# Designing a minibinder for the arginine-rich face of a DUF2087 protein

An arginine projecting from a strand, just ahead of an acidic loop, marked this site on a bacterial DUF2087 domain-containing protein. More arginines lined the neighbouring helices. The binder was a 94-residue miniprotein of helices and strands.

Target sequence: MSELIDEFDGILRWPKKRSDKEIVVQWLSTKFDFDKKYSESEVNEIINQHHSFADIALLRRELISRKYMLRKDDGSQYWKIDQ

Starting binder: QSDLDKFLSIINERIEKFAGDGKLVKIDEKEYNKIIKLFPESQEKLNHPELYEEEDEENPYEELYYQELNVEYDDGKRKIFDMKEIVEEFLKNQ

In silico complex, binder last:
């Protein structure tokens, strides 16, 4: 856990182990509110604030693919869902 | 018809179906090139699992499942295609 996520710097790297990938993406999902709809820019800003390896697009895709968030087909709106 | 050609045919069909009367004007080339690279890698993992036993993946297509493809049409609309749906369609047809 401490090798993956720092209290102040967020996710330190994209891990190789599948279980570790799930841990960091689940943790990242906690930074989003259920009652808010986000633009892609707002999602990117939150992701940028919570990781240190400069790959916003990867983490955004992981949030969608793992079903922590949904989005419109054109990427104009994102929202958090309860799996 | 190679498996890659069949896979790309599904992508192209979905791009054209969403276009309606519009025309595709842009594909994100970085995303497209990554998808083209990952597809044969996923097939090799499926066909030769003994060469990839050290990898921590449950599904040979797992990395491809997480990819997306951004396109733009001549009316200014943008569409994001999720590769998981396209891979699943390809696999149903095998």

That strand arginine, target Arg71, initially met binder Glu68, Ile80 and Asp82. The binder's fourth helix lay against the target helix carrying Arg61, Glu62, Ser65 and Arg66, while its third helix approached target Arg18.

Every structure and effect described here was predicted by computer, and none was measured. Each mutant was built on and compared with the best design so far, called the reference.

## The helix contact and its flanks

Introducing P40L+Y66H gave a large improvement in predicted binding. Binder Tyr66 had rested against target Glu62, Ser65 and Arg66, with a backbone hydrogen bond to Arg61. His66 kept all of this and added hydrogen bonds to target Glu62 and Ser65, suggesting that the smaller ring placed its polar atoms better. Position 40, in the binder's second helix, made no lasting contact before or after, so histidine was the likelier cause, though it was not tested alone. This mutant became the reference.

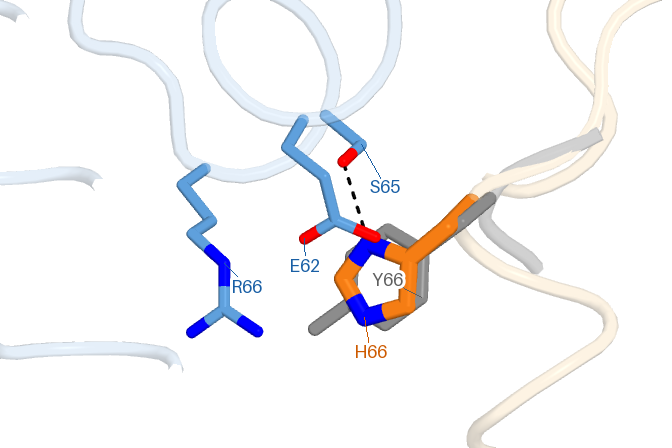
Y66H beside target Glu62, Ser65 and Arg66, with the old side chain gray, the new one orange and target residues blue. Throughout, dashed lines are the polar contacts of just the one model drawn; the text follows the consensus of the predictions, so the two can differ.

The effect of Q67F+K84E was a sharp reduction in predicted engagement. Binder Gln67, in a loop, had only grazed target Arg61, and Lys84, in the fifth helix, had grazed target Ser65. The mutant could not be placed reliably on the target, which such light contacts did not readily explain.

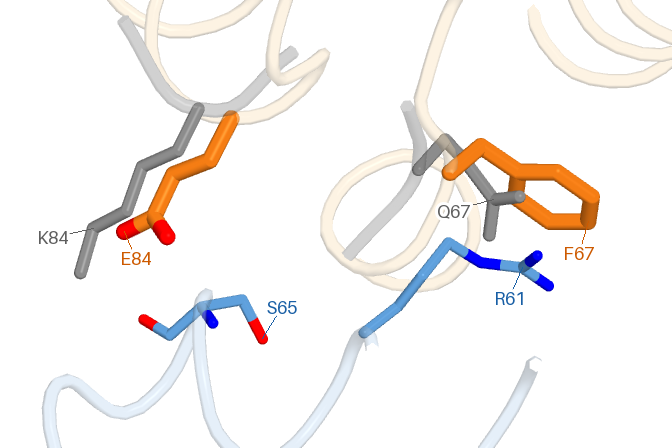
Q67F+K84E with target Arg61 and Ser65.

Following E62N+R78Q, the complex showed badly impaired predicted binding. Binder Glu62 had leaned on target Arg18, while Arg78, on the third strand, had formed a salt bridge with target Glu40 and a hydrogen bond to the backbone of Asp74. No dependable arrangement emerged for the mutant. Both replacements were shorter and neutral, so lost reach and lost charge were plausible causes.

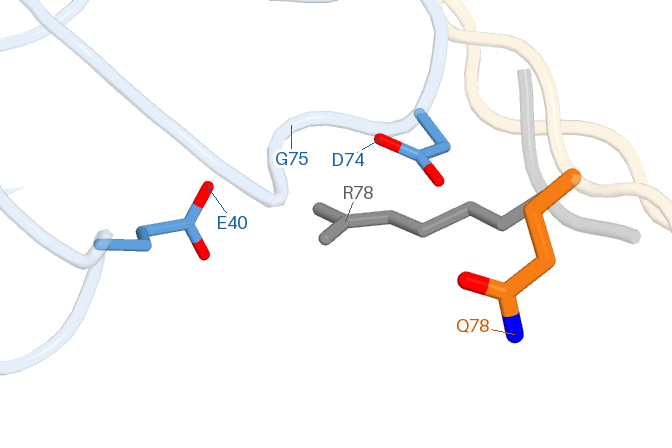
R78Q with target Glu40, Asp74 and Gly75.

For D56Y+I80L, predicted binding was much lower. Binder Asp56 had hydrogen-bonded to the backbone of target Arg18, whereas Tyr56 lay against target Lys16 and Lys17. Leu80 preserved the backbone pairing with target Asp73 and the contact with Arg71, but lost isoleucine's contact with Asp74. Binder Glu55 picked up target Lys17 and Arg18, yet binder Glu58 lost its salt bridge to Arg18 and His66 lost part of its hold, suggesting a wider shift of the interface.

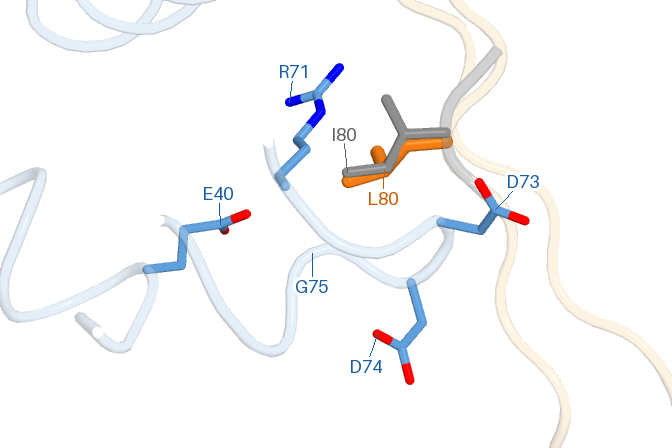
I80L with target Arg71, Asp73 and Asp74.

Introducing H66M+E68W+D82S brought a steep decline in modelled binding, with no trustworthy placement. Binder Glu68, on the second strand, had formed salt bridges with target Arg60 and Arg71, and binder Asp82 had also paired with Arg71. Removing those acids along with the hydrogen-bonding histidine probably left this polar surface short of partners, although the blame could not be divided.

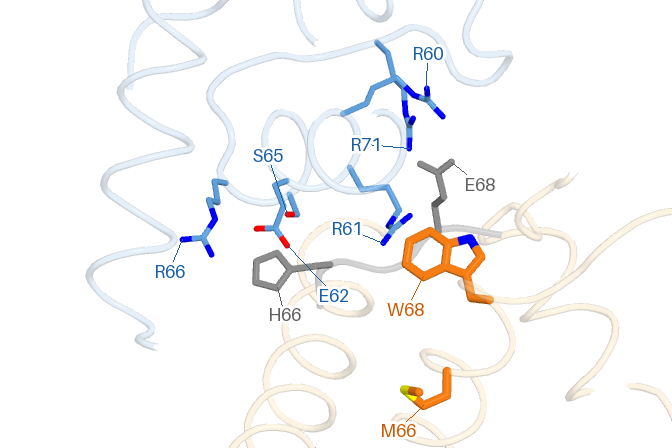
H66M+E68W laid onto the reference pose, with target Arg60, Glu62, Ser65 and Arg71.

With E58T+R78H, predicted engagement fell far below the reference. Binder Glu58 had formed a salt bridge with target Arg18, but Thr58 found no regular partner, and binder Glu62 also slipped off that arginine. His78 sat against target Asp74 without the former backbone hydrogen bond or the salt bridge to target Glu40. Histidine, short and mostly neutral, was presumably a poor stand-in for arginine.

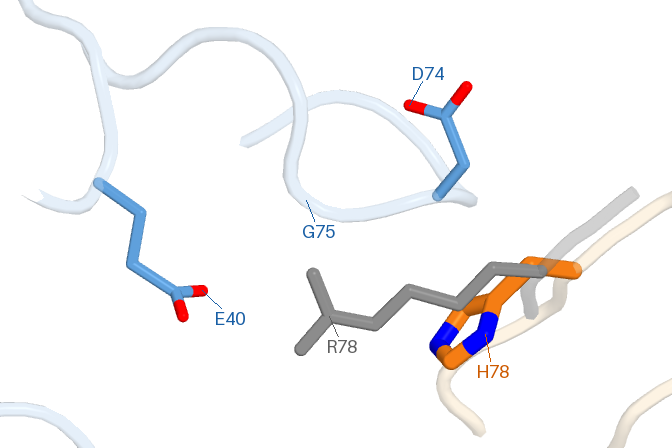
R78H with target Glu40, Asp74 and Gly75.

Following Y65L+E72F, the complex showed improved predicted binding. Binder Leu65 brushed target Ser65 just as tyrosine had, and position 72, on the second strand, stayed out of regular contact. The only new feature was that binder Arg78 came near the like-charged target Arg60, so the contacts did not explain the gain. Both mutations were carried forward in the new reference.

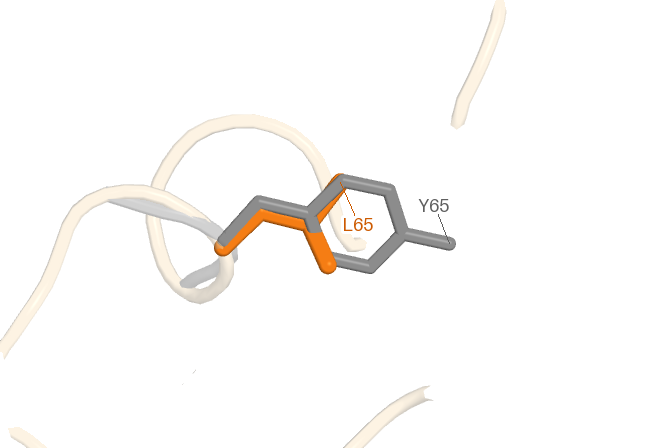
Y65L, with no target residue close enough to be drawn.

## Around target Arg18, Arg60 and Arg71

For E63D+D82E, predicted binding held about steady. Binder Glu63 had skimmed target Lys21, while Asp63 formed a salt bridge with target Arg18. Binder Glu58 let go of that same arginine, so one acid may simply have replaced another. Glu82 kept the salt bridge to target Arg71 despite its extra length. The reference stayed as it was.

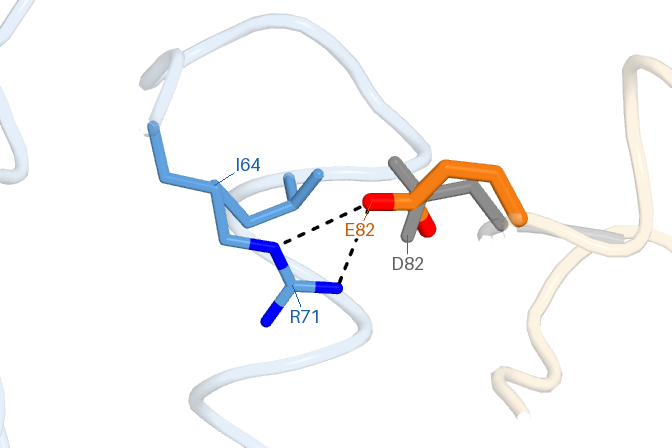
D82E with target Ile64 and Arg71.

Introducing E58D+R78L produced a large decline in predicted binding and left the binding mode uncertain. Binder Asp58 retained the charge that had paired with target Arg18, but with less reach. Leu78 had no polar group to offer target Glu40 or the Asp74 backbone, which made it the more drastic change chemically, though either could have contributed.

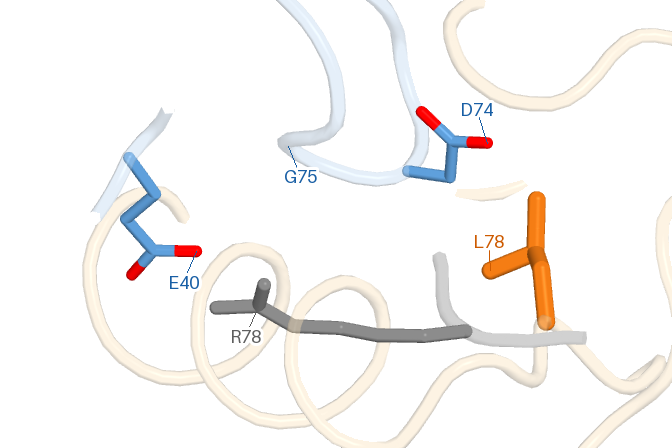
R78L laid onto the reference pose, with target Glu40, Asp74 and Gly75.

The effect of L65F+E68Y on modelled engagement was strongly negative. Binder Leu65 had been marginal to the interface, whereas Glu68 had lain against target Arg61 and paired with Arg60 and Arg71. The new contacts could not be assigned with confidence, but an uncharged aromatic ring probably could not replace a carboxylate among those arginines.

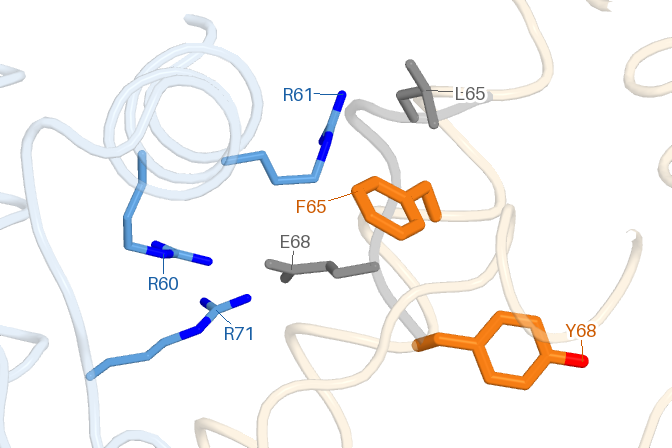
L65F+E68Y laid onto the reference pose, with target Arg60, Arg61 and Arg71.

Following D56E+E68Q, predicted binding was impaired. Binder Glu56 kept the hydrogen bond to the backbone of target Arg18 and added contact with Lys17. Gln68 still lay against target Arg61, but the salt bridges to Arg60 and Arg71 were gone. Glutamine has nearly the shape of glutamate, so this pointed to a role for the charge itself, with the caveat that position 56 changed too.

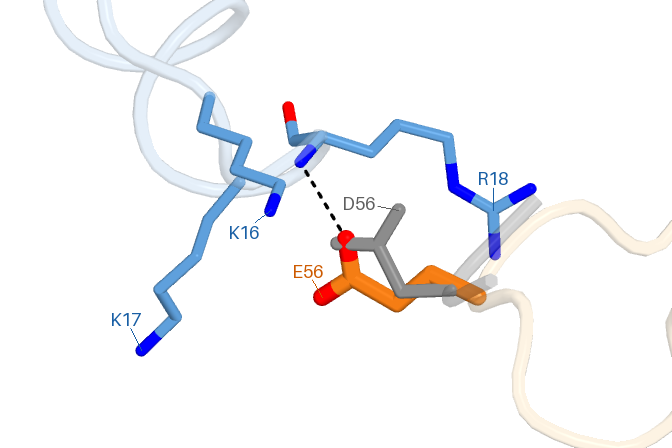
D56E with target Lys16, Lys17 and Arg18.

For E68D+R78I+D82W, expected binding was far lower, and no convincing complex emerged. The original binder residues had all made salt bridges: Glu68 to target Arg60 and Arg71, Arg78 to target Glu40, and Asp82 to target Arg71. Only Asp68 remained charged, and with so much else altered, the result said little about whether a shorter acid could serve there.

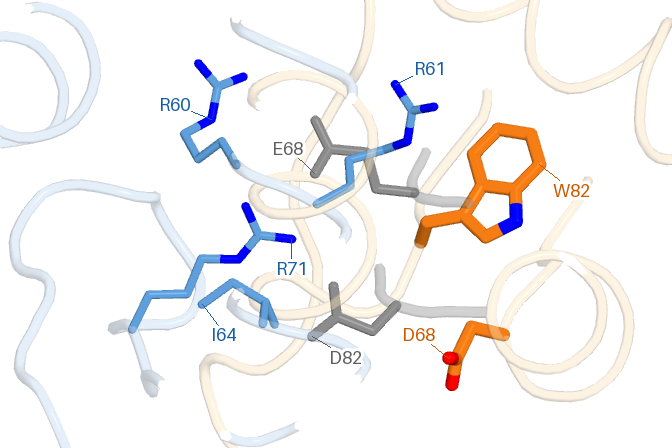
E68D+D82W laid onto the reference pose, with target Arg60, Arg61, Ile64 and Arg71.

Introducing E63N+E68R led to a severe drop in predicted binding, again without a reliable placement. Binder Glu63 had made only glancing contact with target Lys21. The charge reversal at binder position 68 was the more obvious suspect, since it would set an arginine among target Arg60, Arg61 and Arg71 and turn attraction into repulsion.

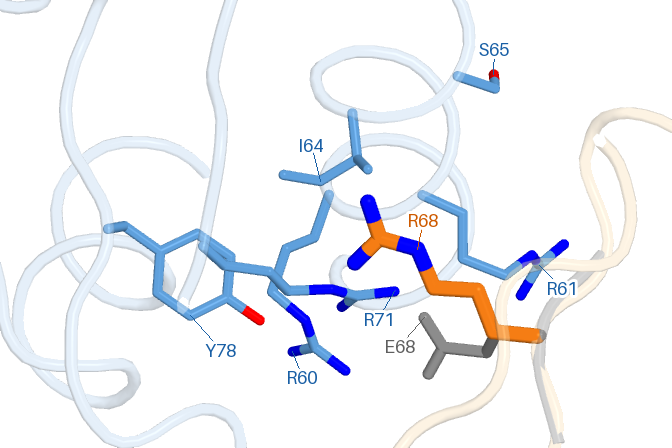
E68R laid onto the reference pose, with target Arg60, Arg61 and Arg71.

## From the fourth helix to the paired strand

With E62Q+H66K, computed engagement was greatly reduced. Binder position 62 stayed peripheral, trading a faint contact with target Arg66 for one with Arg18. Lys66 still touched target Ser65, but lost histidine's hydrogen bonds and brought a positive charge near target Arg66, a likely penalty. Binder Lys84 also lost a hydrogen bond to the Ser65 backbone, and binder Asp56 replaced Glu58 in pairing with target Arg18.

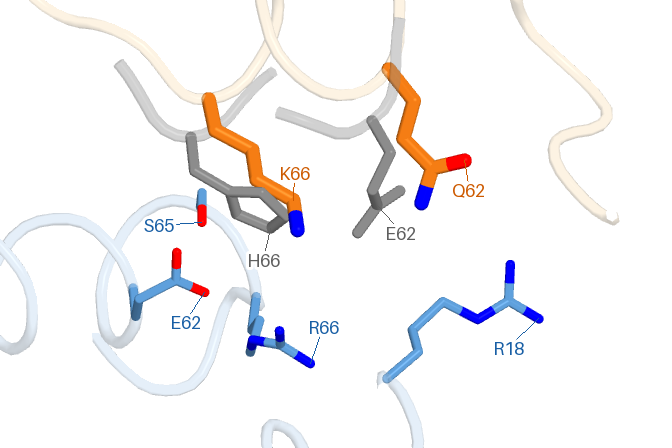
E62Q+H66K with target Arg18, Glu62, Ser65 and Arg66.

Following Q67F+E68M, the complex showed much weaker predicted binding, and its geometry was unresolved. Methionine could in principle lie along target Arg61 as binder Glu68 had, but could not form salt bridges with Arg60 or Arg71. Phe67 had also appeared in an earlier poor mutant, so the binder's loop may have shared responsibility.

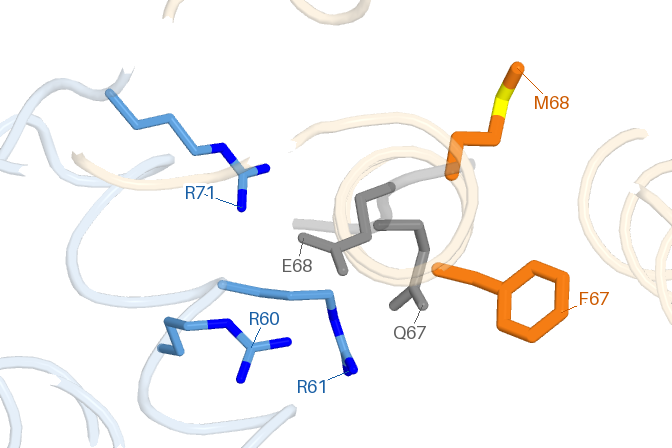
Q67F+E68M laid onto the reference pose, with target Arg60, Arg61 and Arg71.

For E57L+I80L, modelled binding was much lower. Binder Leu57 gave up a faint contact with target Arg18, whose backbone now bonded to binder Glu55 in place of Asp56. Leu80 again held target Arg71 and Asp73 but missed Asp74, and binder His66 again lost its hydrogen bond to target Glu62. The repetition suggested that isoleucine's branching near the backbone, well suited to strands, helped seat the binder.

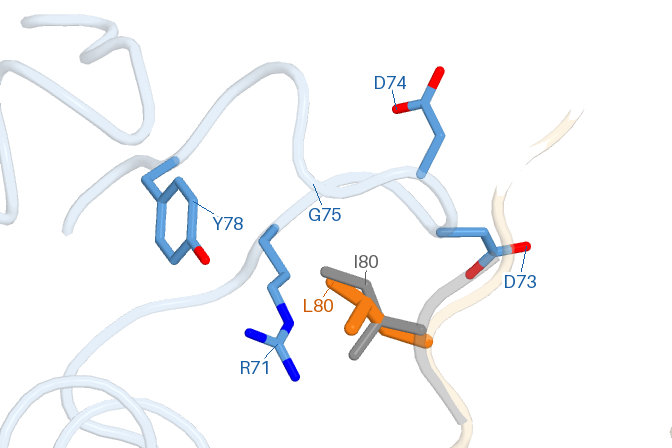
I80L with target Arg71, Asp73, Asp74 and Gly75.

Introducing E68M+R78K gave a large decline in predicted binding, with no clear docking arrangement. Methionine again removed the binder acid facing target Arg60 and Arg71. Lys78 kept a positive charge for target Glu40 but lacked the broad hydrogen-bonding group of arginine, which had also reached the Asp74 backbone. Whether lysine alone would have been tolerated remained open.

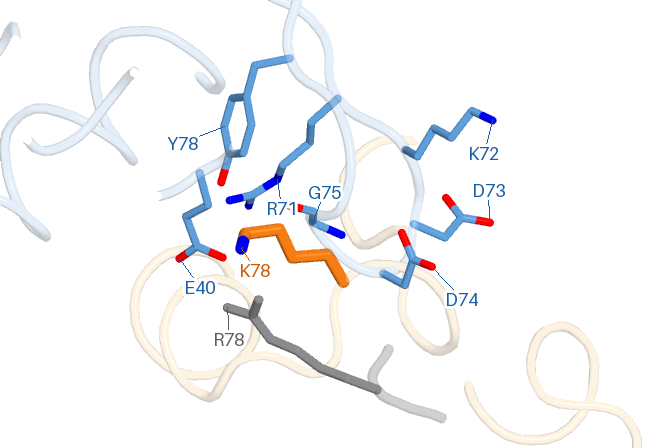
R78K laid onto the reference pose, with target Glu40, Asp73 and Asp74.

## The third helix and third strand

The effect of K34W+E57K+D82E was improved predicted engagement. Binder Lys34, in the second helix, had sat near target Arg61, and Trp34 made no persistent contact, so relief of repulsion was one possible reason. Lys57 lost glutamate's light touch on target Arg18, and Glu82 maintained the salt bridge with target Arg71.

Around target Arg18, binder Glu55 gained packing and a backbone hydrogen bond, Asp56 lost its hydrogen bond, Glu58 disengaged, and the like-charged Lys45 drew close. No single mutation could be credited, and all three entered the new reference.

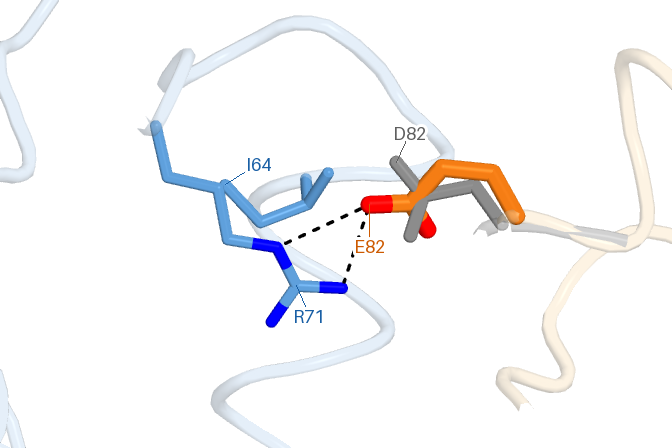
D82E with target Ile64 and Arg71.

Following E55D+R78Y, predicted binding was heavily impaired, and the binder had no well-defined position. Binder Glu55 had lain against target Arg18, a contact that a shorter aspartate might weaken. Tyr78 could not reproduce the salt bridge to target Glu40, which may have outweighed any benefit from removing a positive charge near target Arg60.

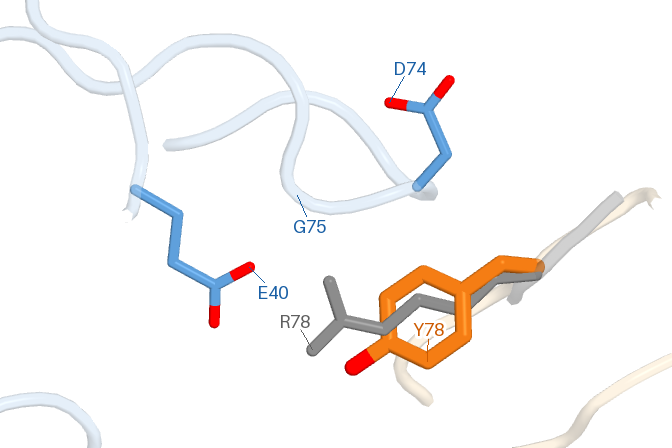
R78Y laid onto the reference pose, with target Glu40, Asp74 and Gly75.

## The whole interface

The best design carried K34W+P40L+E57K+Y65L+Y66H+E72F+D82E and was predicted to bind far better than the starting binder, with a confidently modelled interface.

Final binder: QSDLDKFLSIINERIEKFAGDGKLVKIDEKEYNWIIKLFLESQEKLNHPELYEEEDKENPYEELLHQELNVFYDDGKRKIFEMKEIVEEFLKNQ

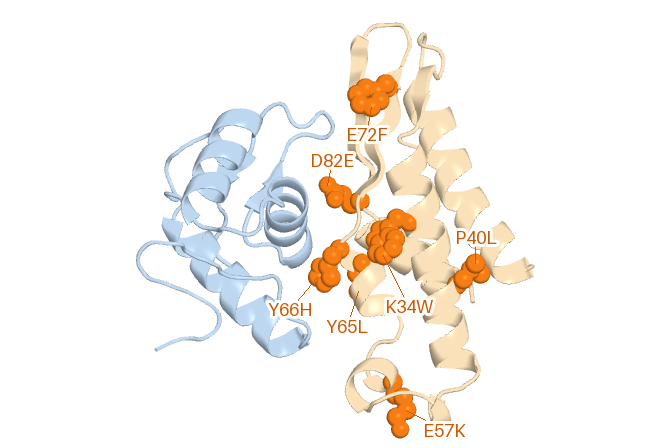
The final complex, with the target pale blue, the binder pale orange and side chains that differ from the start as orange spheres.

The predictions favored a compact hydrogen-bonding ring, histidine, at binder position 66 against target Glu62, Ser65 and Arg66. They favored glutamate at binder position 68, which in the final model lay on target Arg61 and paired with Arg71, and either acid at position 82 as a further partner for Arg71.

Along the binder's third strand, they favored Arg78 for target Glu40 and the Asp74 backbone, and Ile80 for packing on target Arg71 and Asp74 while pairing backbones with Asp73. Binder Lys79 formed a salt bridge with target Asp73 but was never varied. Target Arg18 accepted changing partners within an acidic patch, finishing with salt bridges to binder Asp56 and Glu63 and support from Glu55, Asn59 and Glu62.

Because mutations always came in groups, these preferences were inferences. On that footing, the predictions argued against removing or reversing the charge at binder position 68, replacing Arg78, or using lysine or methionine at 66, phenylalanine at 67 or leucine at 80. They favored keeping the charged and hydrogen-bonding partners intact, with new hydrophobic side chains only where the binder made little or no contact with the target.